Mutational analysis of a nanobody against an Agrococcus protein-tyrosine-phosphatase

The target is a protein-tyrosine-phosphatase from Agrococcus: MPEPSPPRDADASGDDAVFRILTVCSGNLCRSPLAEQLLRARLSSPEWRDLAAVEVASAGTVARDGEPMDARAAGEADRLGLRDAGVHRTRRLRAEHVERADLVVAMAQEHRAACARLVPSATRRTFTLPELAAILTSLARADAPPLEQATGAGGAARLRAVVSAAGVERGMMPPWQGDELDIADPFRRGRLAHRRTARAVDGHVAVVAERLRELAQRR

The starting nanobody, numbered sequentially along its chain, is: EVQLVESGGGLVQAGGSLRLSCAASGFIFSINNMYWYRQAPGKEREWVAAINPGGNTFYADSVKGRFTISRDNSKNTVYLQMNSLKPEDTAVYYCNVYDSLSEEPDGRYWGQGTQVTVSS

Folding the sequences together gives this model.
């Protein structure tokens, strides 16, 4: 493996077209791979043409590396038309995963907290999935001011500005109730629990994908 | 082991065309974005083009309308068709992937590159 050149500002020039999302849960067996696959599918769709190449990956706070997706969760992915469940392999969350991500989407508050402990500077770009859907919906309201961006900003830069605005908007959101920020853990539960969790993930991902696109394209 | 092998570079007159190929192995090609970058002598490596799993393509402003990225998932190969080449396009061209399933901390891999030289 060749040694990389000593860093300077060389790597900053490579990021203009790429927007990076990391999904995080505990085992990387059920929730975060499903969210990853749903995001990849939606953000690879024609509506995202001319916006940004989006890289989506997932990890688990207590995952073992190299395990396949949970069989029932994979069944839900198949039902939703996703073709990639069989290729998923778990991986343990590392600080480097959080550091490279422009947006971290945690499945629950404990996962959000784990990401913030690993990389405190990522706190402002780390949200739970339900939290993010709500925040982006608030930002997308018709009376919201336009996001400030450099003239001629590319799609990835525009998406980063949306994430930054989401971090600010979080402080203005109404208080949350109990577990409403969490996606329920279906691990070792029956098919109905997996179905409910998959529907919740799919629904919130749909909102996140649409609002990200809408906000990045506004102006 | 992730491997990216570029080919198709060479010497071409300004206005000419070249087609680059990148053969990929050691990762799941169909779920990952594929990228082309280039590095001219004395300059920083710069992004050129990207293609996502769904086939959406993205280009740096300096190459829009002249370059076309494509992929063939059945052959694990990404291509860069370069038309209307200019001396400014002279560089080593690199294929690149971020492997979303990599256990390595970075997870980003580069080929060895292929030289493209455009003479005036």
């Amino acid at each position: 493996m060749p040694e990389p050149s000593p860093p300077r500002d060389a790597d900053a020039s490579g990021d203009d077209a790429v927007f990076r999302i990391l999904t995080v849960c505990s085992g990387n067996l059920c929730r975060s791979p499903l969210a990853e696959q749903l995001l990849r599918a939606r953000l690879s769709s024609p509506e995202w043409r001319d916006l940004a190449a989006v890289e989506v990956a997932s990890a688990g706070t207590v995952a073992r590396d190299g395990e396949p997706m949970d069989a029932r969760a994979a069944g839900e992915a198949d039902r939703l038309g996703l073709r990639d469940a069989g290729v998923h392999r778990t991986r343990r969350l590392r600080a480097e995963h959080v550091e490279r991500a422009d947006l971290v989407v945690a499945m629950a508050q404990e996962h959000r907290a784990a990401c913030a402990r690993l990389v405190p500077s990522a706190t402002r770009r780390t949200f739970t999935l339900p939290e993010l859907a709500a925040i982006l919906t608030s930002l997308a309201r018709a009376d919201a001011p336009p996001l400030e961006q450099a003239t001629g900003a590319g799609g990835a830069a525009r998406l980063r500005a949306v994430v930054s605005a989401a971090g600010v908007e979080r402080g203005m959101m109404p208080p949350w109730q109990g577990d409403e920020l969490d996606i329920a853990d279906p691990f070792r539960r029956g098919r109905l629990a997996h179905r409910r969790t998959a529907r919740a993930v799919d629904g919130h991902v749909a909102v996140v994908a649409e609002r990200l696109r809408e906000l990045a394209q506004r102006r | 082991e992730v491997q990216l092998v570029e080919s198709g570079g060479g010497l071409v007159q300004a206005g000419g065309s070249l087609r680059l190929s990148c053969a990929a192995s050691g990762f799941i090609f169909s779920i990952n974005n594929m990228y082309w970058y280039r590095q001219a002598p004395g300059k920083e490596r710069e992004w050129v083009a990207a293609i996502n799993p769904g086939g959406n393509t993205f280009y740096a402003d300096s190459v829009k309308g002249r370059f076309t990225i494509s992929r063939d998932n059945s052959k694990n190969t990404v291509y860069l068709q370069m038309n209307s080449l200019k001396p400014e396009d002279t560089a080593v061209y690199y294929c690149n992937v971020y492997d979303s399933l990599s256990e390595e901390p970075d997870g980003r891999y580069w080929g060895q590159g292929t030289q493209v030289t455009v003479s005036s």

Every structure and binding outcome described here is predicted by computation rather than measured.

The first trial puts threonine in place of the binder's Ile31 and serine in place of Pro105, and computed binding goes down sharply. Ile31, in CDR1, originally rests against target Arg40, Asp84 and Val87, while Pro105, in CDR3, meets target Glu96. The variant cannot be placed reliably, perhaps because it loses nonpolar contact.

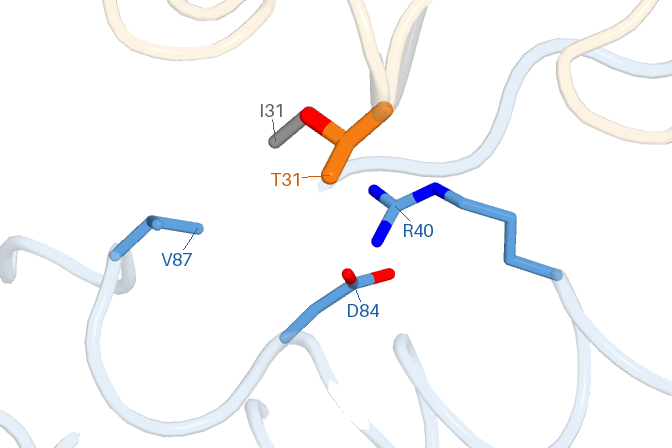
Threonine (orange) in place of Ile31 (gray), overlaid on the earlier pose, with target Arg40, Asp84 and Val87 (blue). Throughout, dashed lines are the polar contacts of just the one model drawn; the description keeps to bonds found in a majority of the models.

With asparagine in place of Leu101 in CDR3, computed binding is essentially unchanged. Leucine only grazes target residues 87 to 89, whereas the amide hydrogen-bonds to the backbone of target Val87 and Arg89. Binder Ser102 loses its backbone bond to target Arg91, possibly offsetting this. The starting design remains the current lead.

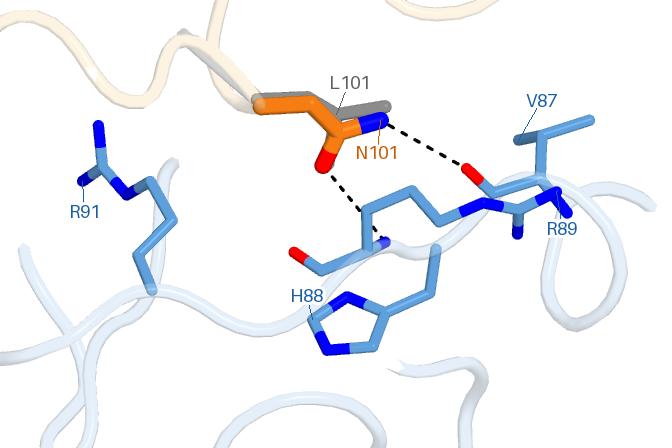
Asparagine in place of Leu101, beside target Val87, His88, Arg89 and Arg91.

Asparagine in place of Tyr98 is expected to give a much weaker binder. This CDR3 tyrosine lies against target Glu55 and Arg100 and hydrogen-bonds to target Arg91 and Arg100. The shorter asparagine probably cannot span these partners, and no dependable pose emerges.

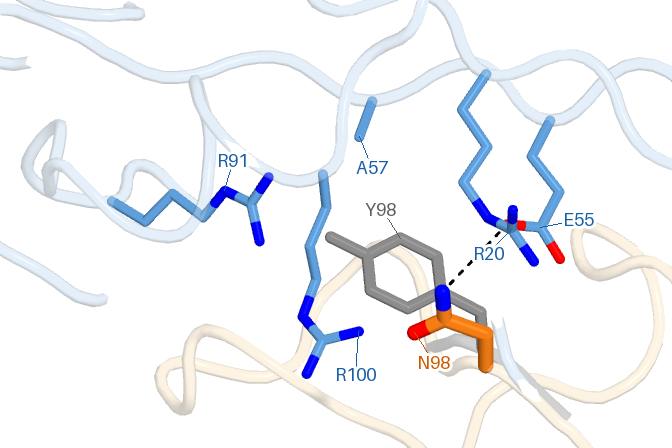
Asparagine in place of Tyr98, near target Glu55, Arg91 and Arg100.

When threonine in place of Ile28 accompanies asparagine in place of Leu101, computed binding goes up. Thr28, in CDR1, keeps the contact with target Val87, Asn101 again bonds to the target backbone, and binder Pro105 now reaches target Arg94. Since Asn101 alone makes little difference, the gain appears to need Thr28, by itself or in combination. Both enter the current lead.

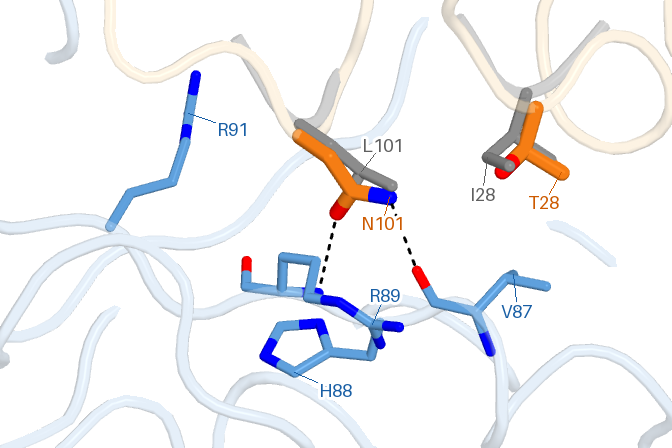
Threonine in place of Ile28 and asparagine in place of Leu101, with target Val87 and Arg89.

Tyrosine in place of Ile31, with glutamate in place of Thr57, sends computed binding far down. Tyr31 bonds to the backbone of target Arg83 but gives up target Arg40. Binder position 57, in CDR2, hardly reaches target Arg49 either way, so the bulky ring is the likelier cause, although it is not tested alone.

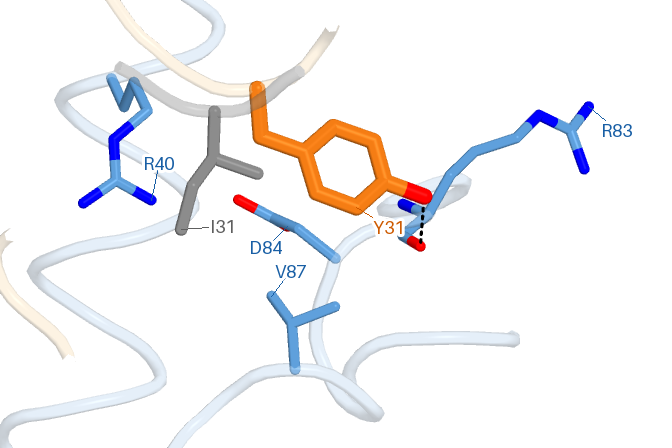
Tyrosine in place of Ile31, among target Arg40, Arg83, Asp84 and Val87.

A variant with aspartate in place of both Pro53 and Pro105 is expected to be a far weaker binder. The nanobody docks differently: its CDR2 residue 53 leaves target Arg40 for a salt bridge with target Arg124, and its residue 105 loses target Arg94 and Glu96. The rigid prolines may help shape their loops.

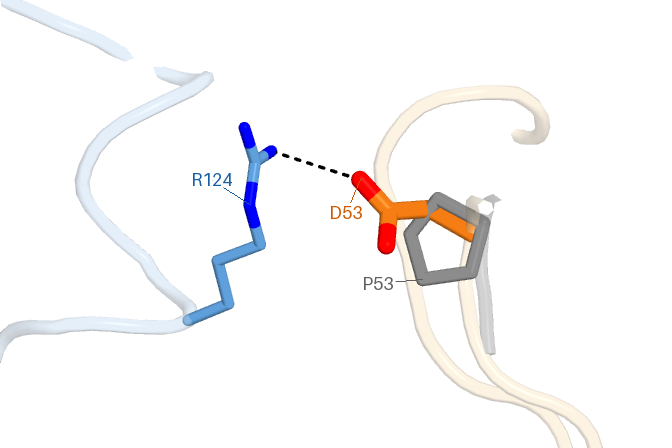
Aspartate in place of Pro53, near target Arg124, with the earlier binder overlaid on the new pose.

With tyrosine in place of Phe58 and glycine in place of Asn101, computed binding drops steeply. The pose again changes, moving the CDR2 ring from target Arg49, Ala52 and Ala53 to target Val168. Glycine lacks the amide that holds the target backbone and may loosen CDR3, but either mutation could be responsible.

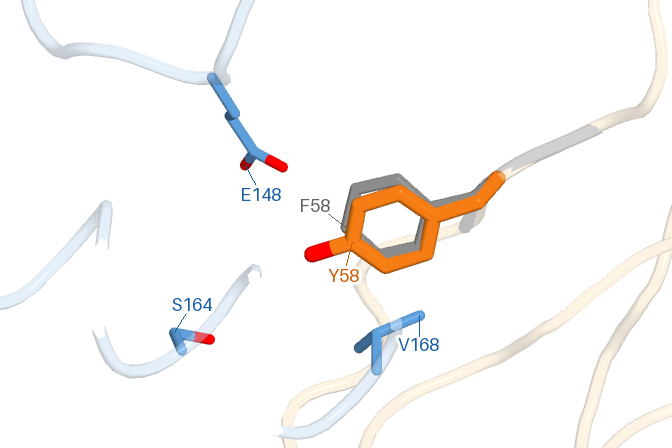
Tyrosine in place of Phe58, near target Glu148, Ser164 and Val168, with the earlier binder overlaid on the new pose.

Isoleucine in place of Thr28 and tryptophan in place of Tyr35 bring computed binding down heavily. Tyr35, in CDR1, touches target Val18 and hydrogen-bonds to target Glu55, whereas the variant has no convincing placement. Because the starting design accommodates Ile28, suspicion falls on tryptophan, which is larger and lacks the hydroxyl.

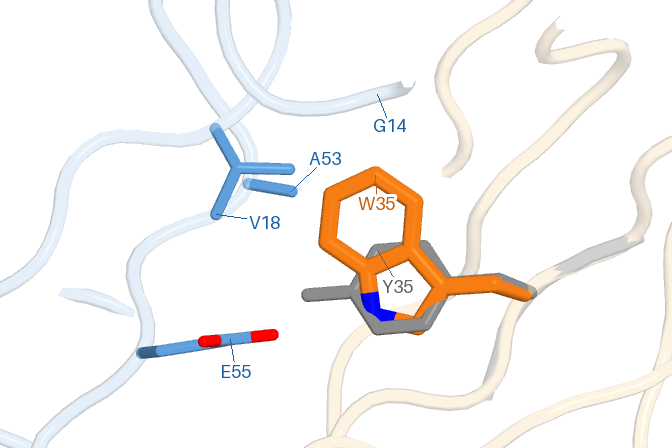
Tryptophan in place of Tyr35, overlaid on the earlier pose, with target Val18 and Glu55.

Valine in place of Thr28, with tyrosine in place of Asp106, is expected to make a stronger binder. Val28 retains the contact with target Val87. In CDR3, Asp106 has no stable partner, while Tyr106 lies against target Asp9 and Glu96. Removing a negative charge near these acids may help, though the mutations are not separated. Both are carried forward.

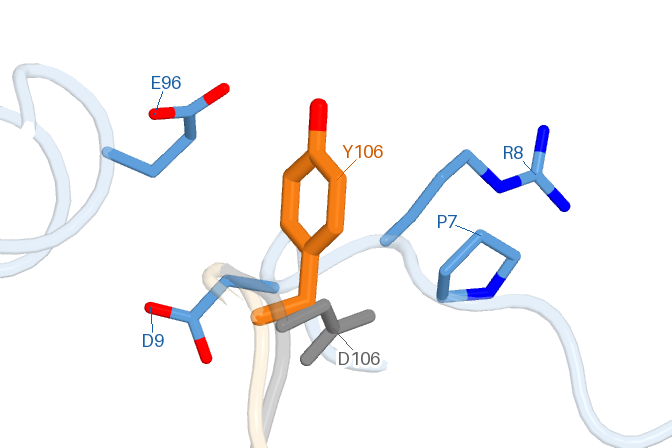
Tyrosine in place of Asp106, beside target Asp9 and Glu96.

Threonine in place of Asn33, in CDR1, raises computed binding. Either side chain hydrogen-bonds to the backbone of target Val54, but binder Asn52 now trades target Ser44 for a backbone bond to target Ala52 and contact with Ala53. The binder's framework Arg45 also reaches target Pro7. The compact threonine may let its neighbours settle closer, and it joins the current lead.

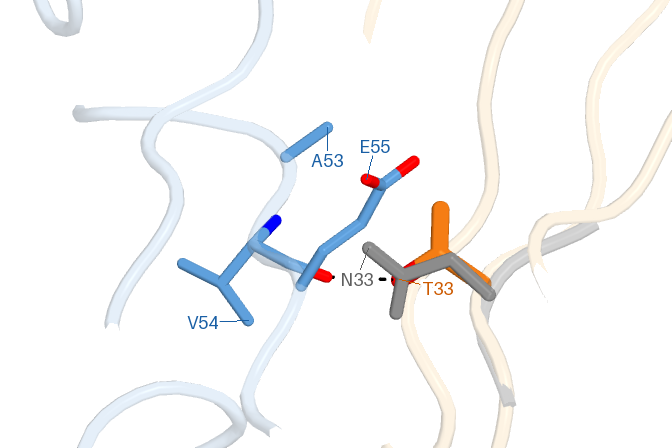
Threonine in place of Asn33, alongside target Ala53, Val54 and Glu55.

With glutamate in place of Asn56, the design is expected to be a much weaker binder. This CDR2 asparagine hydrogen-bonds to the backbone of target Ser44 and Ser45. Glutamate stays against target Ser45 and Arg49 but loses those bonds, plausibly because a carboxylate cannot donate hydrogen bonds.

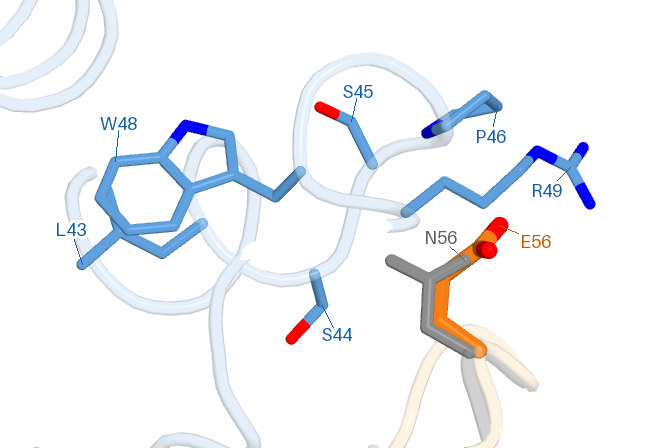
Glutamate in place of Asn56, with target Ser44, Ser45 and Arg49.

Glycine in place of Asn101 and phenylalanine in place of Glu103 lower computed binding greatly. Phe103, in CDR3, touches target Gly66 and removes a like charge beside target Asp65, but Gly101 lets go of target Val87 and Arg89. Binder Ile31, Asn52 and Tyr98 also lose hydrogen bonds, so any electrostatic relief seems outweighed.

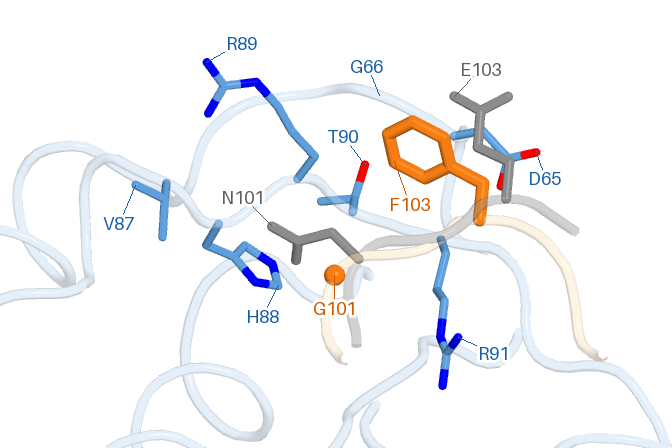
Glycine in place of Asn101 and phenylalanine in place of Glu103, with target Asp65, Gly66, Val87 and Arg89.

The next trial pairs leucine in place of Pro53 with proline in place of Ser100, and computed binding goes far down. Leu53 still meets target Arg40, and Pro100, in CDR3, still meets target Ala57. However, binder Ile31 loses target Arg40 and binder Thr33 loses its bond to target Val54, suggesting that CDR1 is disturbed indirectly.

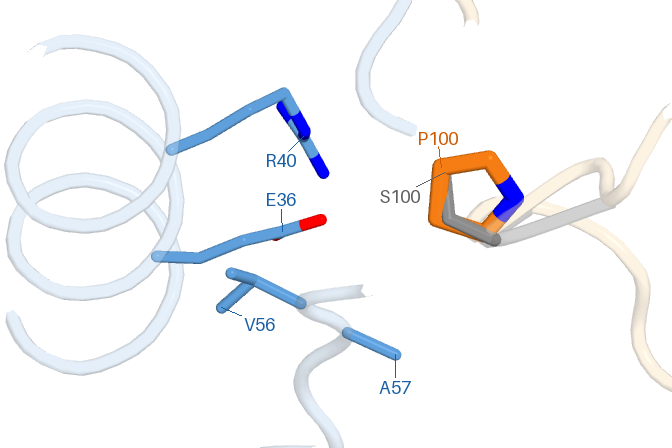
Proline in place of Ser100, near target Arg40, Val56 and Ala57.

Phenylalanine in place of Tyr106 is expected to yield a far weaker binder. The pose shifts, and the ring leaves target Glu96 for a site including target Arg20, Ile21 and Ala57, while CDR1 loses its bonds to target Arg40 and Val54. Without a polar tip, the ring may favor burial at the expense of other contacts.

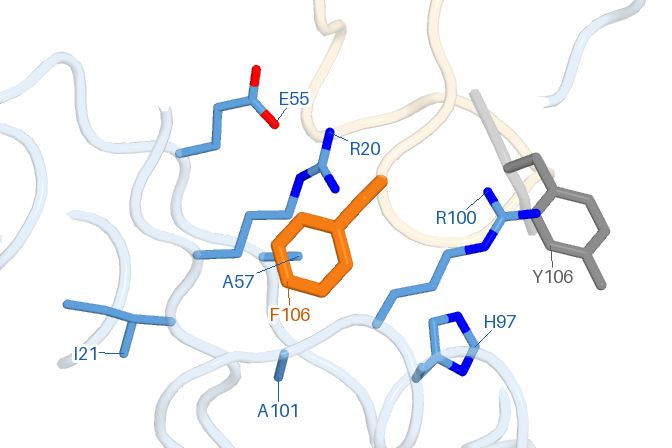
Phenylalanine in place of Tyr106, near target Arg20, Ile21 and Ala57, with the earlier binder overlaid on the new pose.

With isoleucine in place of Thr33 and tyrosine in place of Phe58, computed binding falls sharply. Tyr58 gains bonds to the backbone of target Trp48 and Ala52. Isoleucine, however, cannot reproduce threonine's bond to target Val54, and binder Asn52 loses its own bonds to the target backbone. These losses may dominate, though neither mutation is isolated.

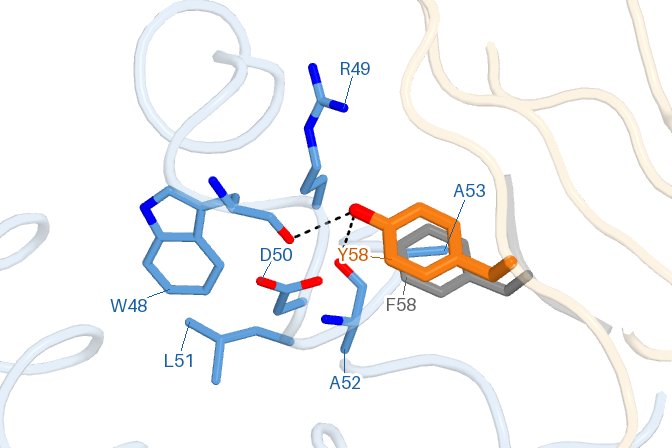
Tyrosine in place of Phe58, beside target Trp48, Arg49 and Ala52.

Methionine in place of Gly54 and aspartate in place of Ser100 are expected to make a much weaker binder. Gly54, in CDR2, only brushes target Ser44, and Ser100 sits against target Ala57. The variant has no reliable pose, so its contacts offer no explanation, although added bulk or charge may fit poorly.

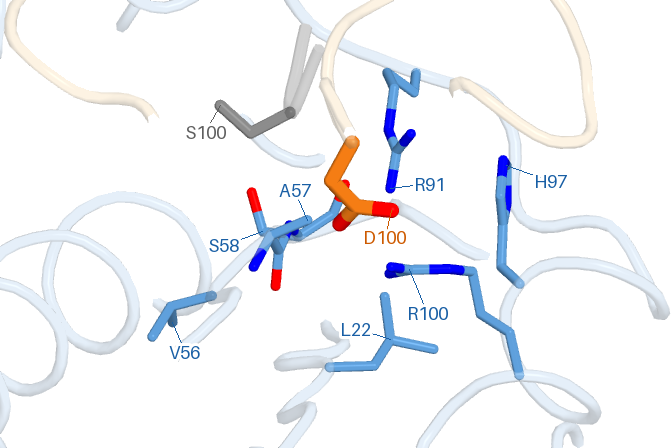
Aspartate in place of Ser100, overlaid on the earlier pose, with target Ala57 and Arg91.

Tryptophan in place of Asn56 takes computed binding steeply down. The indole keeps the bond to target Ser44 and touches target Pro46, but the bond to target Ser45 disappears. Binder Asn52 and Phe58 also lose contacts, suggesting that the large ring unsettles CDR2.

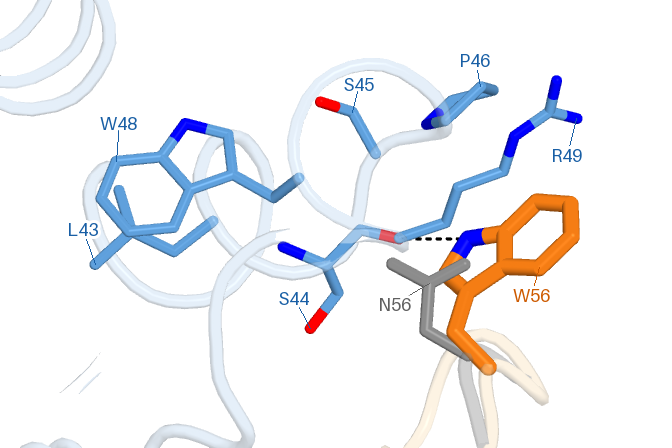
Tryptophan in place of Asn56, among target Ser44, Ser45, Pro46 and Arg49.

Threonine in place of Val28 and lysine in place of Tyr106 leave computed binding about level. Thr28 still touches target Val87, Lys106 finds no lasting partner, and binder Arg108 switches a salt bridge from target Asp9 to Asp11. The ring at binder position 106 thus seems dispensable. The current lead is retained.

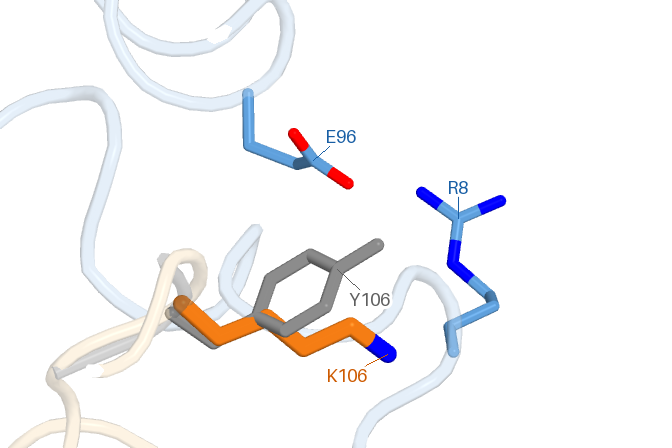
Lysine in place of Tyr106, near target Arg8 and Glu96.

The best design carries Val28, Thr33, Asn101 and Tyr106, and is expected to be a far stronger binder than the starting nanobody: EVQLVESGGGLVQAGGSLRLSCAASGFVFSINTMYWYRQAPGKEREWVAAINPGGNTFYADSVKGRFTISRDNSKNTVYLQMNSLKPEDTAVYYCNVYDSNSEEPYGRYWGQGTQVTVSS

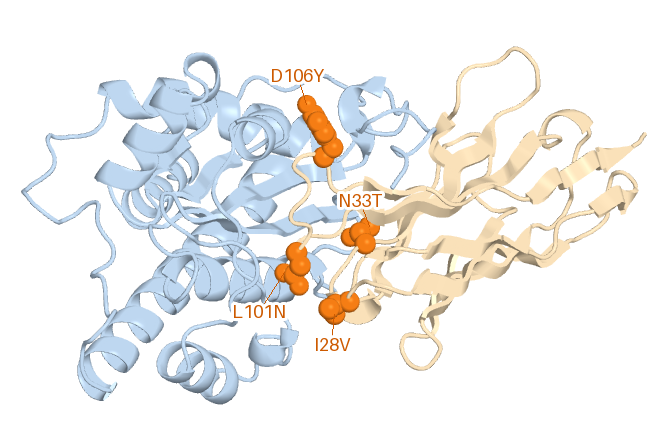
The final complex, with the target pale blue, the binder pale orange and the mutated side chains as orange spheres.

Against this target, the predictions favor compact polar side chains that hydrogen-bond to exposed backbone: binder Thr33 and Asn52 at target Ala52 to Val54, binder Asn56 at target Ser44 and Ser45, and binder Asn101 at target Val87 and Arg89. They also favor keeping the binder's Tyr35 and Tyr98 around target Glu55, its Ile31 and Pro53 against target Arg40, and its Phe58 beside target Ala52. Valine or threonine suits binder position 28, and tyrosine or lysine suits position 106, where aspartate appears less favorable.

The clearest binder mutations to avoid are asparagine at 98, glutamate or tryptophan at 56, and phenylalanine at 106. Paired mutations argue, less certainly, against enlarging binder residues 31, 35 or 100, replacing the loop prolines, or putting glycine at 101. New local contacts do not appear to improve computed binding when they cost the backbone hydrogen bonds of CDR1 and CDR2.